User: The target is a MoaD/ThiS family protein from Chloroflexota: MVSVTVEVYGTLRLRTKRKYIYVEIPEVSDRKDLAFALSKVCPDLVGIAINSDATDFNDTYSINLNGLTFLDNDSFRVMSGDSIILLSNQAGG

The starting antibody Fv, numbered sequentially along its heavy (H:) and light (L:) chains, is: VH: QVQLVQSGAEVKKPGASVKVSCKASGYTSSIIKIHWVRQAPGQRLEWMGWIRLEFGNTKYSQKFQGRVTITRDTSASTAYMELSSLRSEDTAVYYCAGEAPRGYTGDVEYYWGQGTLVTVSS VL: DIQMTQSPSTLSASVGDRVTITCRASQSISKFLAWYQQKPGKAPKLLIYDATNLQSGVPSRFSGSGSGTEFTLTISSLQPDDFATYYCQQDLDSPETFGQGTKVEIK

Co-folded model of the target and the binder:
């Protein structure tokens, strides 16, 4: 388990009242591992960025590792102190 | 504690460029972004842009129309702001501010530099 | 961009007065509002973060209230050290915009 920081923007900041969310996930994780871990530390994301059964992110959101790589359904490796950036795909109001 | 120390005051002519440095010392690993903010005499503070220190990606205010460039040197824990094509209305105090999380609560704190006066006069 | 409007622009007060400064955001910013004090030639000093939280080392006579679009900074009993300019700042999203300031002057 490593500690990573999830950074949220816009509507997610309004709903969660946070800019940064600390979460522990396995060193080799997938989107579902991240969604589950995040739902436990920040339930306010469930039904918005995270689907209502807390099993995955809604497909209206994108997940970026360290501002460099958008994460797909494949496994990914994280290190302690890595940043996850959670972005809405839809820019419209 | 985290301290931000900026380079000294500068006097420039219109059309020149200025590059202001902002060196972080202390527990600098907590700083995620360095923001640049300026204040002209008698005016409000005005956000110019930020840089994410670890990865170098930036965001800029549209007002500066591509005249501002923010960079960093991670080995020196230093950010730089360069403003080109200077005009007399660019006379201001330029501040850097380091954004860091406030523990695990998701709040943020800003550590402000002391400011750098840039005077643009013909 | 989120616009921040302060009132009043200038306020004359005496030591001991209760001072109230207001700030309005052009759209909801939830709690993401900071209040700063600034004296000439100095960097802004954070007083209140997240609309209501007193920064460490700031006297308890300062308080903040509000959420959404309307916010208030209150100084319960003005002291000589409190004559300064006060700014609100939205801290929801970039650009983190500031109000135009409120100068608190001695009456």
């Amino acid at each position: 388990m490593v500690s990573v920081t999830v950074e949220v923007y816009g509507t997610l900041r309004l709903r969660t009242k946070r800019k940064y969310i600390y979460v522990e996930i396995p060193e080799v994780s997938d989107r579902k591992d991240l969604a589950f871990a995040l739902s436990k530390v920040c339930p306010d994301l469930v039904g918005i960025a995270i689907n209502s059964d807390a099993t995955d992110f809604n497909d209206t959101y994108s997940i970026n590792l360290n501002g460099l790589t958008f994460l797909d359904n494949d496994s990914f490796r994280v290190m302690s102190g890595d940043s996850i950036i959670l972005l809405s795909n839809q820019a419209g109001g | 504690q985290v301290q931000l120390v900026q380079s000294g005051a500068e006097v420039k002519k219109p059309g020149a460029s200025v590059k202001v440095s902002c060196k972080a010392s202390g527990y600098t690993s907590s700083i995620i972004k360095i923001h640049w903010v300026r204040q002209a005499p008698g005016q409000r503070l005005e956000w110019m842009g930020w840089i994410r220190l670890e990865f170098g990606n930036t965001k800029y205010s549209q007002k500066f129309q591509g005249r501002v460039t923010i960079t960093r040197d991670t080995s020196a824990s230093t950010a730089y702001m360069e403003l080109s094509s200077l005009r007399s209305e660019d006379t201001a105090v330029y501040y850097c501010a380091g954004e860091a999380p406030r523990g695990y609560t998701g709040d943020v704190e800003y550590y402000w530099g002391q400011g750098t006066l840039v005077t643009v006069s013909s | 961009d989120i616009q921040m409007t302060q009132s009043p622009s200038t306020l004359s007060a005496s030591v001991g007065d209760r001072v109230t400064i207001t700030c309005r955001a052009s759209q909801s910013i939830s709690k993401f509002l900071a209040w700063y004090q600034q004296k000439p030639g100095k960097a802004p000093k954070l007083l209140i973060y997240d609309a209501t939280n007193l920064q460490s080392g700031v006297p308890s006579r300062f308080s903040g209230s509000g959420s959404g679009t309307e916010f208030t900074l209150t100084i319960s009993s003005l002291q000589p050290d409190d004559f300064a300019t006060y700014y609100c700042q939205q801290d929801l999203d970039s650009p983190e915009t500031f109000g135009q300031g409120t100068k608190v002057e001695i009456k």

Advisor: Every structure and binding outcome here is a prediction from a modeled interface, not a measurement.

User: What does L:p.Leu92Gly do? In CDR-L3, the leucine packs against target Arg13 and Leu14, and its backbone hydrogen-bonds to Arg13.

Advisor: Predicted affinity is lower, so the starting design remains the reference. This candidate has no reliable pose from which to read contacts. Glycine probably gives up the nonpolar cover for this helical patch and loosens the loop.

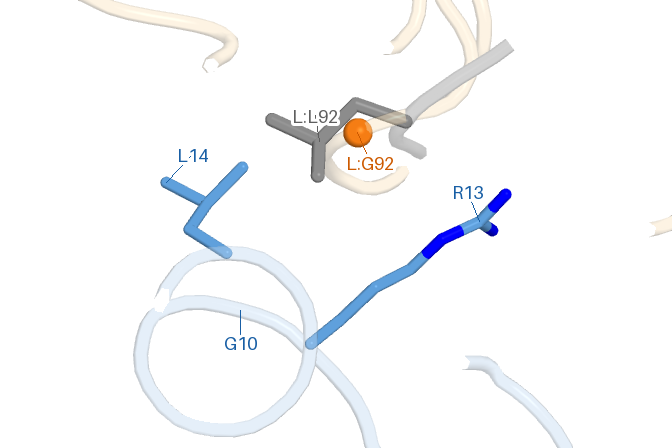
L:p.Leu92Gly beside target Gly10, Arg13 and Leu14, with the old side chain gray, the new residue orange and the target's residues blue. The close-ups each come from a single predicted structure, whose polar contacts are dashed; a bond that most other predictions lack is treated as absent in the text.

User: And H:p.Asn57Gly, at a CDR-H2 position with no steady target contact?

Advisor: By the model it is more likely to bind, and it becomes the reference. The glycine makes no steady contact either. Elsewhere, H:Ser30 gains a hydrogen bond to the backbone of target Gly81, and H:Ile31 packs against target Thr5 and Tyr20. H:Ile32 leaves Tyr20, and H:Gly106 loses its backbone bond with target Lys19. The benefit seems indirect, perhaps from letting neighboring loops settle differently.

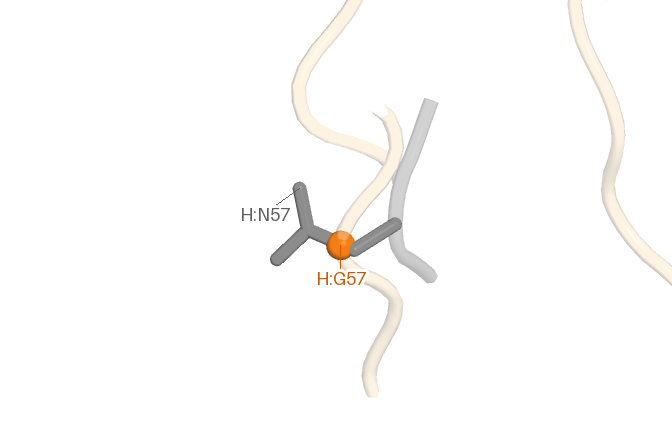
H:p.Asn57Gly, with no target residue near enough to draw.

User: What about H:p.Pro101Leu with L:p.Asp91Thr? The CDR-H3 proline rests on target Tyr20 and Tyr22. The CDR-L3 aspartate holds target Lys19 through packing, a salt bridge and a backbone hydrogen bond.

Advisor: Predicted affinity is essentially unchanged, and neither mutation is kept. The leucine packs on the same tyrosines, while the threonine retains only the backbone bond. H:Glu99 forms a salt bridge with Lys19, which may make up for the lost one.

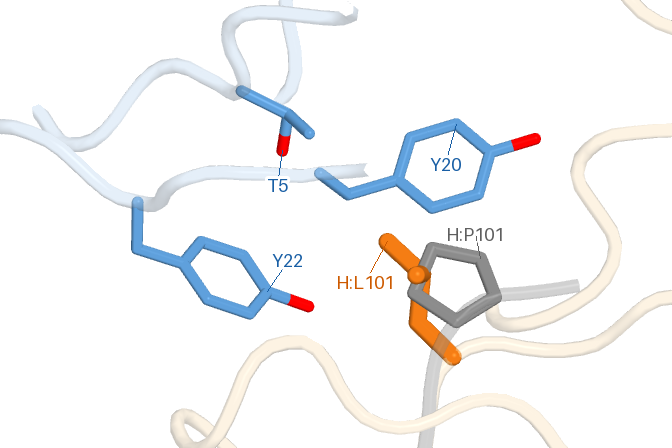
H:p.Pro101Leu near target Thr5, Tyr20 and Tyr22.

User: How do H:p.Ile32Arg and H:p.Glu54Lys fare together? Neither old residue, in CDR-H1 and CDR-H2 respectively, steadily touches the target in the reference.

Advisor: The pair has higher predicted affinity and becomes the reference. H:Arg32 hydrogen-bonds to target Thr5 and packs against Tyr20, while the contacts of H:Ser30 and H:Ile31 disappear. H:Lys54 makes no steady contact. Arginine plausibly suits these strands because its long stem can lie against a ring while its tip reaches a hydroxyl, but the credit belongs to the pair.

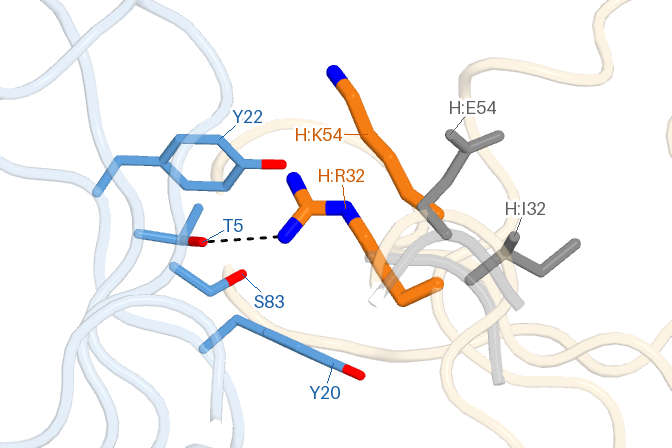
H:p.Ile32Arg and H:p.Glu54Lys, with target Thr5, Tyr20, Tyr22 and Ser83.

User: Consider H:p.Tyr104His with L:p.Phe32Tyr. The CDR-H3 tyrosine packs on target Tyr22, and the CDR-L1 phenylalanine on target Arg13, Lys17, Arg18 and Lys19.

Advisor: This candidate is more likely to bind, by the model, and both mutations enter the reference. H:His104 still packs on Tyr22. L:Tyr32 keeps the packing with Arg13, Lys17 and Lys19 and adds hydrogen bonds to the backbone of Arg13, Lys17 and Arg18, though H:Tyr110 loses a bond to Lys19. The added hydroxyl is an attractive explanation, but the histidine may contribute too.

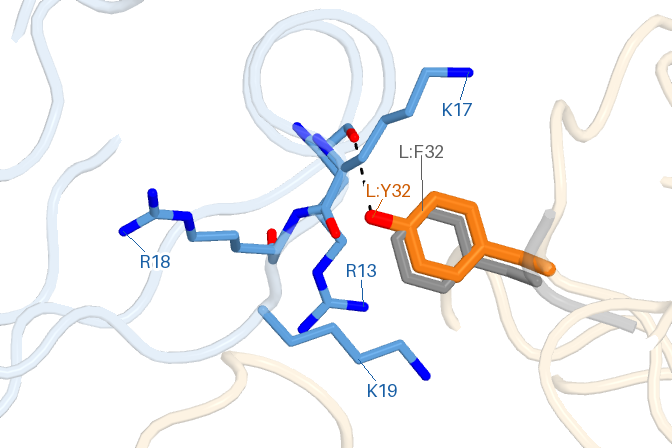
L:p.Phe32Tyr among target Arg13, Lys17, Arg18 and Lys19.

User: What happens with H:p.Lys33Phe and L:p.Leu92Val? The CDR-H1 lysine hydrogen-bonds to target Tyr9 but sits near the like charge of Arg13. The leucine still contacts Arg13 and Leu14.

Advisor: Predicted affinity is far lower, and the reference stays. H:Phe33 packs against target Glu7 without bonding to Tyr9, and L:Val92 touches only Leu14. The backbone bond of L:Asp91 shifts from target Lys19 to Arg13. Any relief of charge repulsion seems outweighed, though this candidate cannot apportion the loss.

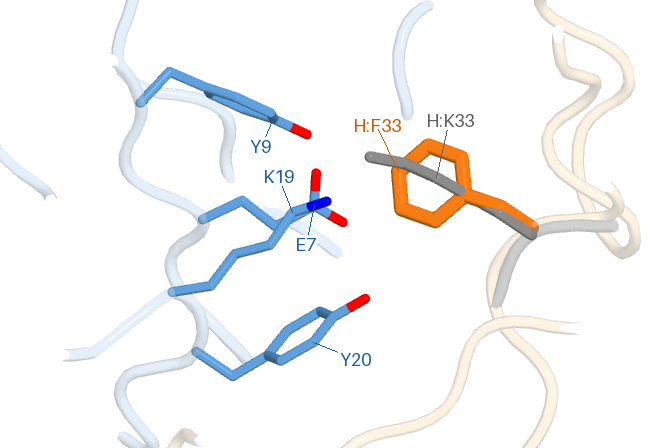
H:p.Lys33Phe near target Glu7, Tyr9, Lys19 and Tyr20.

User: And L:p.Leu92Val alone, replacing that same leucine on target Arg13 and Leu14?

Advisor: It too is much less likely to bind, by the model, and is dropped. The valine packs on target Gly10 and Leu14 and makes backbone bonds with Gly10 and Arg13, but no longer packs on Arg13. L:Asp91 again loses its backbone bond to target Lys19. Taken with the glycine result, this suggests the site needs leucine's reach. It also means the previous loss cannot be pinned on H:Phe33.

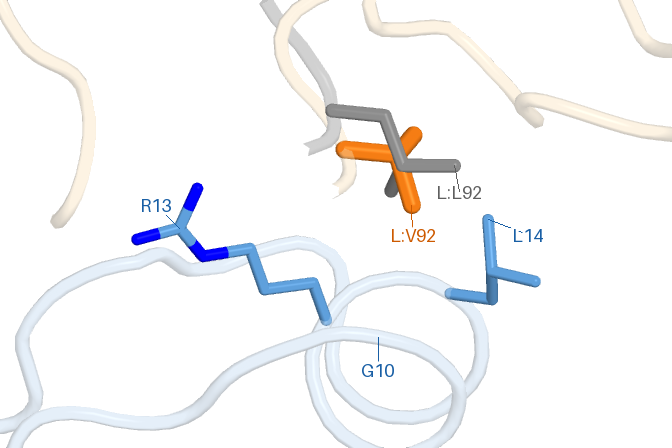
L:p.Leu92Val beside target Gly10, Arg13 and Leu14.

User: What does L:p.Ser30Tyr do? This CDR-L1 serine only grazes target Leu14 and Lys17.

Advisor: It gives much lower predicted affinity and is not kept. The tyrosine packs on Lys17, but L:Lys31 and L:Tyr32 stop doing so, and L:Lys31 loses its hydrogen bond to that residue's backbone. The bulky ring probably disturbs its neighbors' fit.

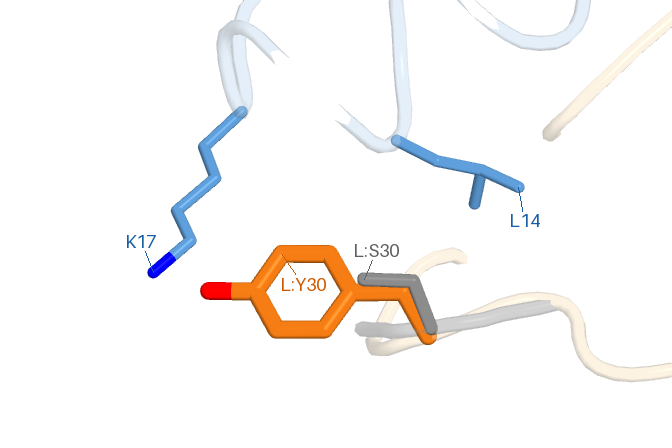
L:p.Ser30Tyr near target Leu14 and Lys17.

User: Suppose H:p.Phe55Arg accompanies L:p.Ser30Tyr. The CDR-H2 phenylalanine packs on target Asn66, and the serine lightly touches Leu14 and Lys17.

Advisor: The model makes binding far less likely, so the reference holds. H:Arg55 packs on target Asn66 and Met79 and forms a salt bridge with Asp82, while L:Tyr30 makes only glancing contact. H:Arg52 loses its hydrogen bond to target Tyr9, and L:Lys31 its bond to Lys17. The tyrosine is costly by itself, so the arginine's share is unclear from this pair.

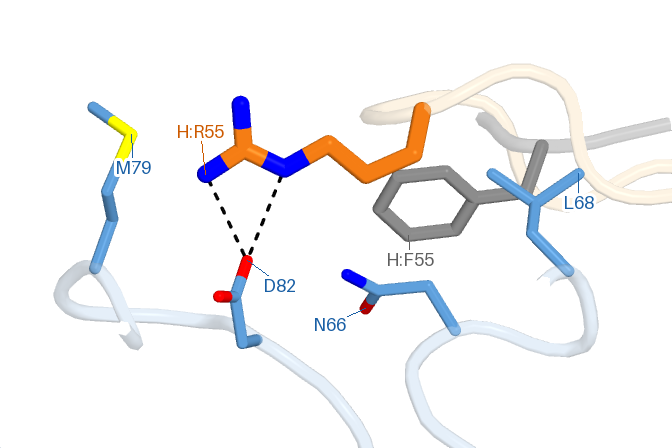
H:p.Phe55Arg with target Asn66, Leu68, Met79 and Asp82.

User: What about H:p.Leu53Tyr with L:p.Ser30Tyr? The CDR-H2 leucine has no steady target contact, and the serine just brushes target Leu14 and Lys17.

Advisor: Predicted affinity again falls far below that of the reference, which stays. H:Tyr53 finds no steady partner. L:Tyr30 packs on Lys17, and once more L:Lys31 loses its bond there, pointing to the same disturbance. H:Arg32 also loses a hydrogen bond to target Ser83, and H:Pro101 leaves Tyr20.

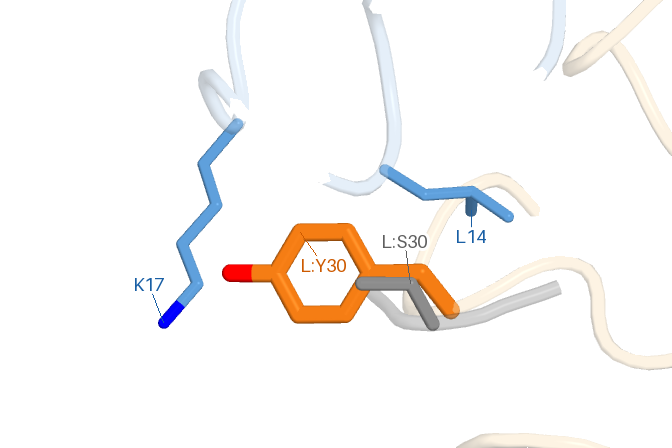
L:p.Ser30Tyr with target Leu14 and Lys17.

User: How does H:p.Phe55Arg do alone, replacing the ring against target Asn66?

Advisor: Its predicted affinity is much lower, and it is set aside. The arginine again reaches target Asn66, Met79 and Asp82, but H:Arg52 loses its bond to Tyr9 and H:Arg32 its bond to Ser83. The Asp82 salt bridge may pull neighboring residues out of position, and an exposed ion pair often gains little over contact with water.

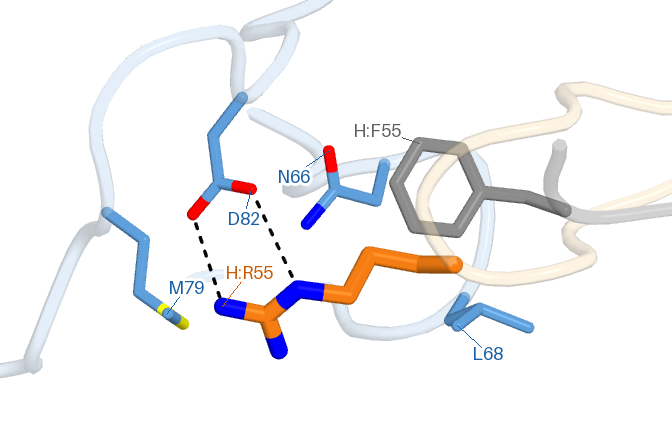
H:p.Phe55Arg near target Asn66, Leu68, Met79 and Asp82.

User: And L:p.Ser30Tyr with L:p.Leu92Val? The serine skims target Leu14 and Lys17, while the leucine holds Arg13 and Leu14.

Advisor: Together they are far less likely to bind, by the model, and neither is kept. The tyrosine packs on Lys17 as L:Lys31 loses its hold there. The valine contacts target Gly10 and Leu14 but not Arg13. Each mutation appears to bring along the defect it shows alone.

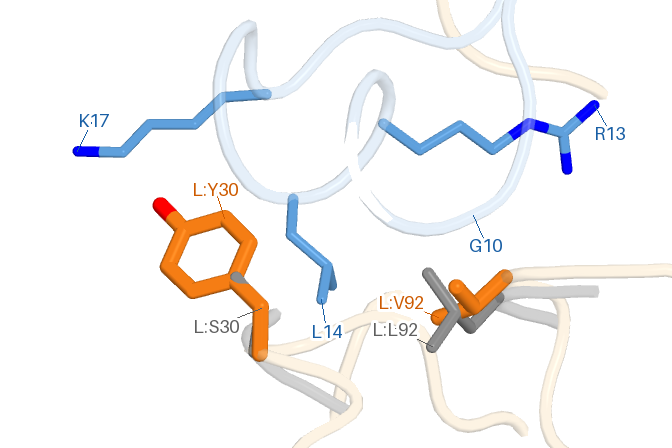
L:p.Leu92Val and L:p.Ser30Tyr, with target Gly10, Arg13, Leu14 and Lys17.

User: What does H:p.Tyr110Asn do? This CDR-H3 tyrosine has only marginal contact with target Lys19.

Advisor: Predicted affinity is far lower, leaving the reference in place. The asparagine has no steady target contact, and so small a change in contacts does not explain the loss. The ring might support the loop's shape or the pairing of the chains.

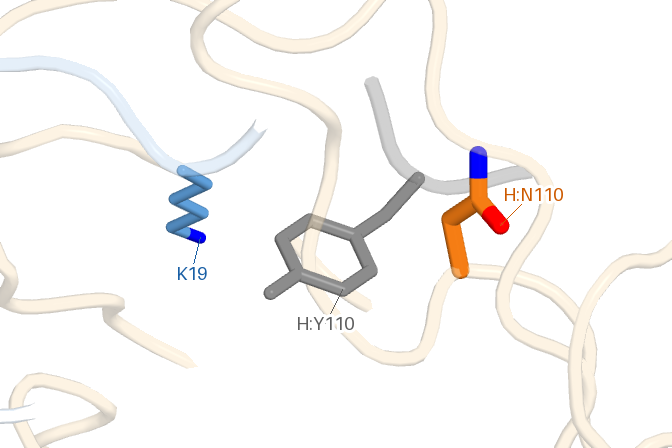
H:p.Tyr110Asn near target Lys19.

User: How about L:p.Lys31Asn with L:p.Tyr32Phe? The lysine packs on target Lys17 and bonds to its backbone. The tyrosine packs on Arg13, Lys17 and Lys19 and bonds to the backbone of Arg13, Lys17 and Arg18.

Advisor: Binding is less likely, by the model, so both are discarded. The asparagine hardly reaches Lys17, and the phenylalanine keeps the packing without the hydrogen bonds. H:Tyr110 regains its bond to Lys19, apparently too little to compensate. This supports the value of bonding to the target's backbone here, without separating the mutations.

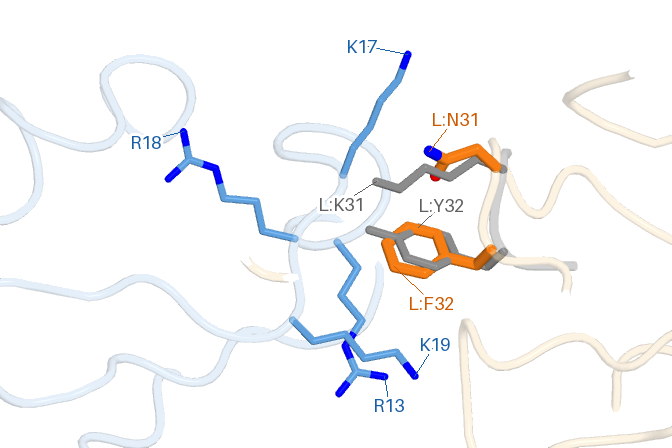
L:p.Tyr32Phe and L:p.Lys31Asn, with target Arg13, Lys17, Arg18 and Lys19.

User: And L:p.Ile29Val? That CDR-L1 isoleucine scarcely touches target Leu14.

Advisor: Predicted affinity stays about level, and the reference is retained. Valine makes the same faint contact, although H:Arg32 loses its bond to target Ser83. The missing methyl group seems to matter little.

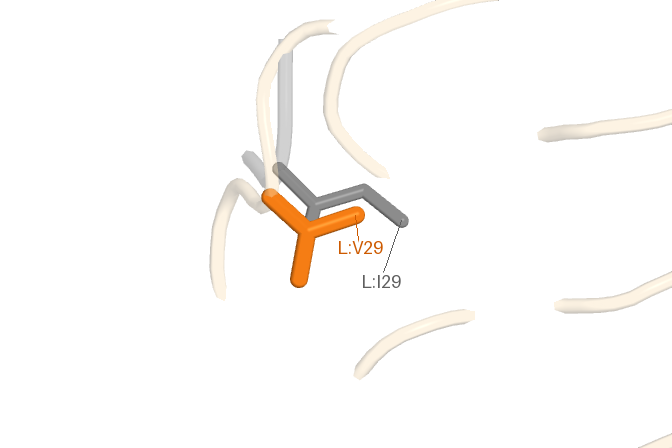
L:p.Ile29Val, with no target residue close enough to show.

User: Which design is best overall?

Advisor: The one carrying H:p.Ile32Arg, H:p.Glu54Lys, H:p.Asn57Gly, H:p.Tyr104His and L:p.Phe32Tyr. It has a confidently modeled interface and far higher predicted affinity than the start: VH: QVQLVQSGAEVKKPGASVKVSCKASGYTSSIRKIHWVRQAPGQRLEWMGWIRLKFGGTKYSQKFQGRVTITRDTSASTAYMELSSLRSEDTAVYYCAGEAPRGHTGDVEYYWGQGTLVTVSS VL: DIQMTQSPSTLSASVGDRVTITCRASQSISKYLAWYQQKPGKAPKLLIYDATNLQSGVPSRFSGSGSGTEFTLTISSLQPDDFATYYCQQDLDSPETFGQGTKVEIK

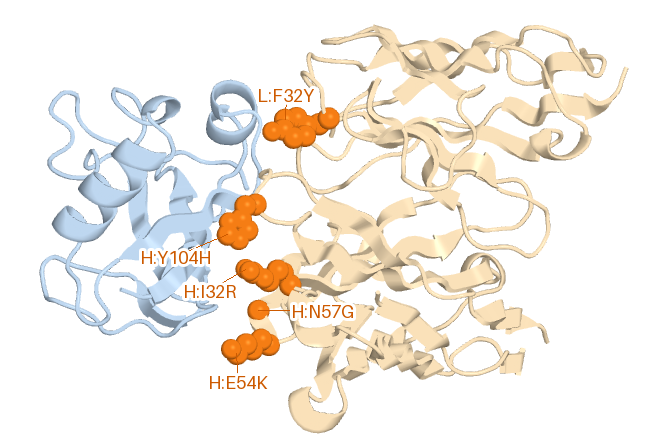
The whole final complex, with the target pale blue, the binder pale orange and side chains that differ from the start as orange spheres.

User: What does this target want from a binder?

Advisor: Along target Arg13 to Lys19, the predictions favor nonpolar packing combined with hydrogen bonds to the backbone. That means a full-length leucine at L:92, a hydroxyl-bearing ring at L:32 and a long lysine at L:31, with the acidic L:Asp91 or possibly H:Glu99 pairing with Lys19.

On the strands, they favor H:Arg32 reaching target Thr5, Tyr20 and Ser83, and rings or nonpolar side chains at H:101, H:104 and H:108 against Tyr20 and Tyr22. The basic H:Lys33 and H:Arg52 supply polar contacts around target Glu7 and Tyr9, though neither is tested alone. Phenylalanine at H:55 suits target Asn66, and glycine at H:57 seems to help indirectly.

The predictions argue against shortening L:Leu92, placing a bulky ring at L:30, swapping H:Phe55 for arginine or trading H:Tyr110 for asparagine. New contacts tend not to pay here when they cost the neighbors their hydrogen bonds.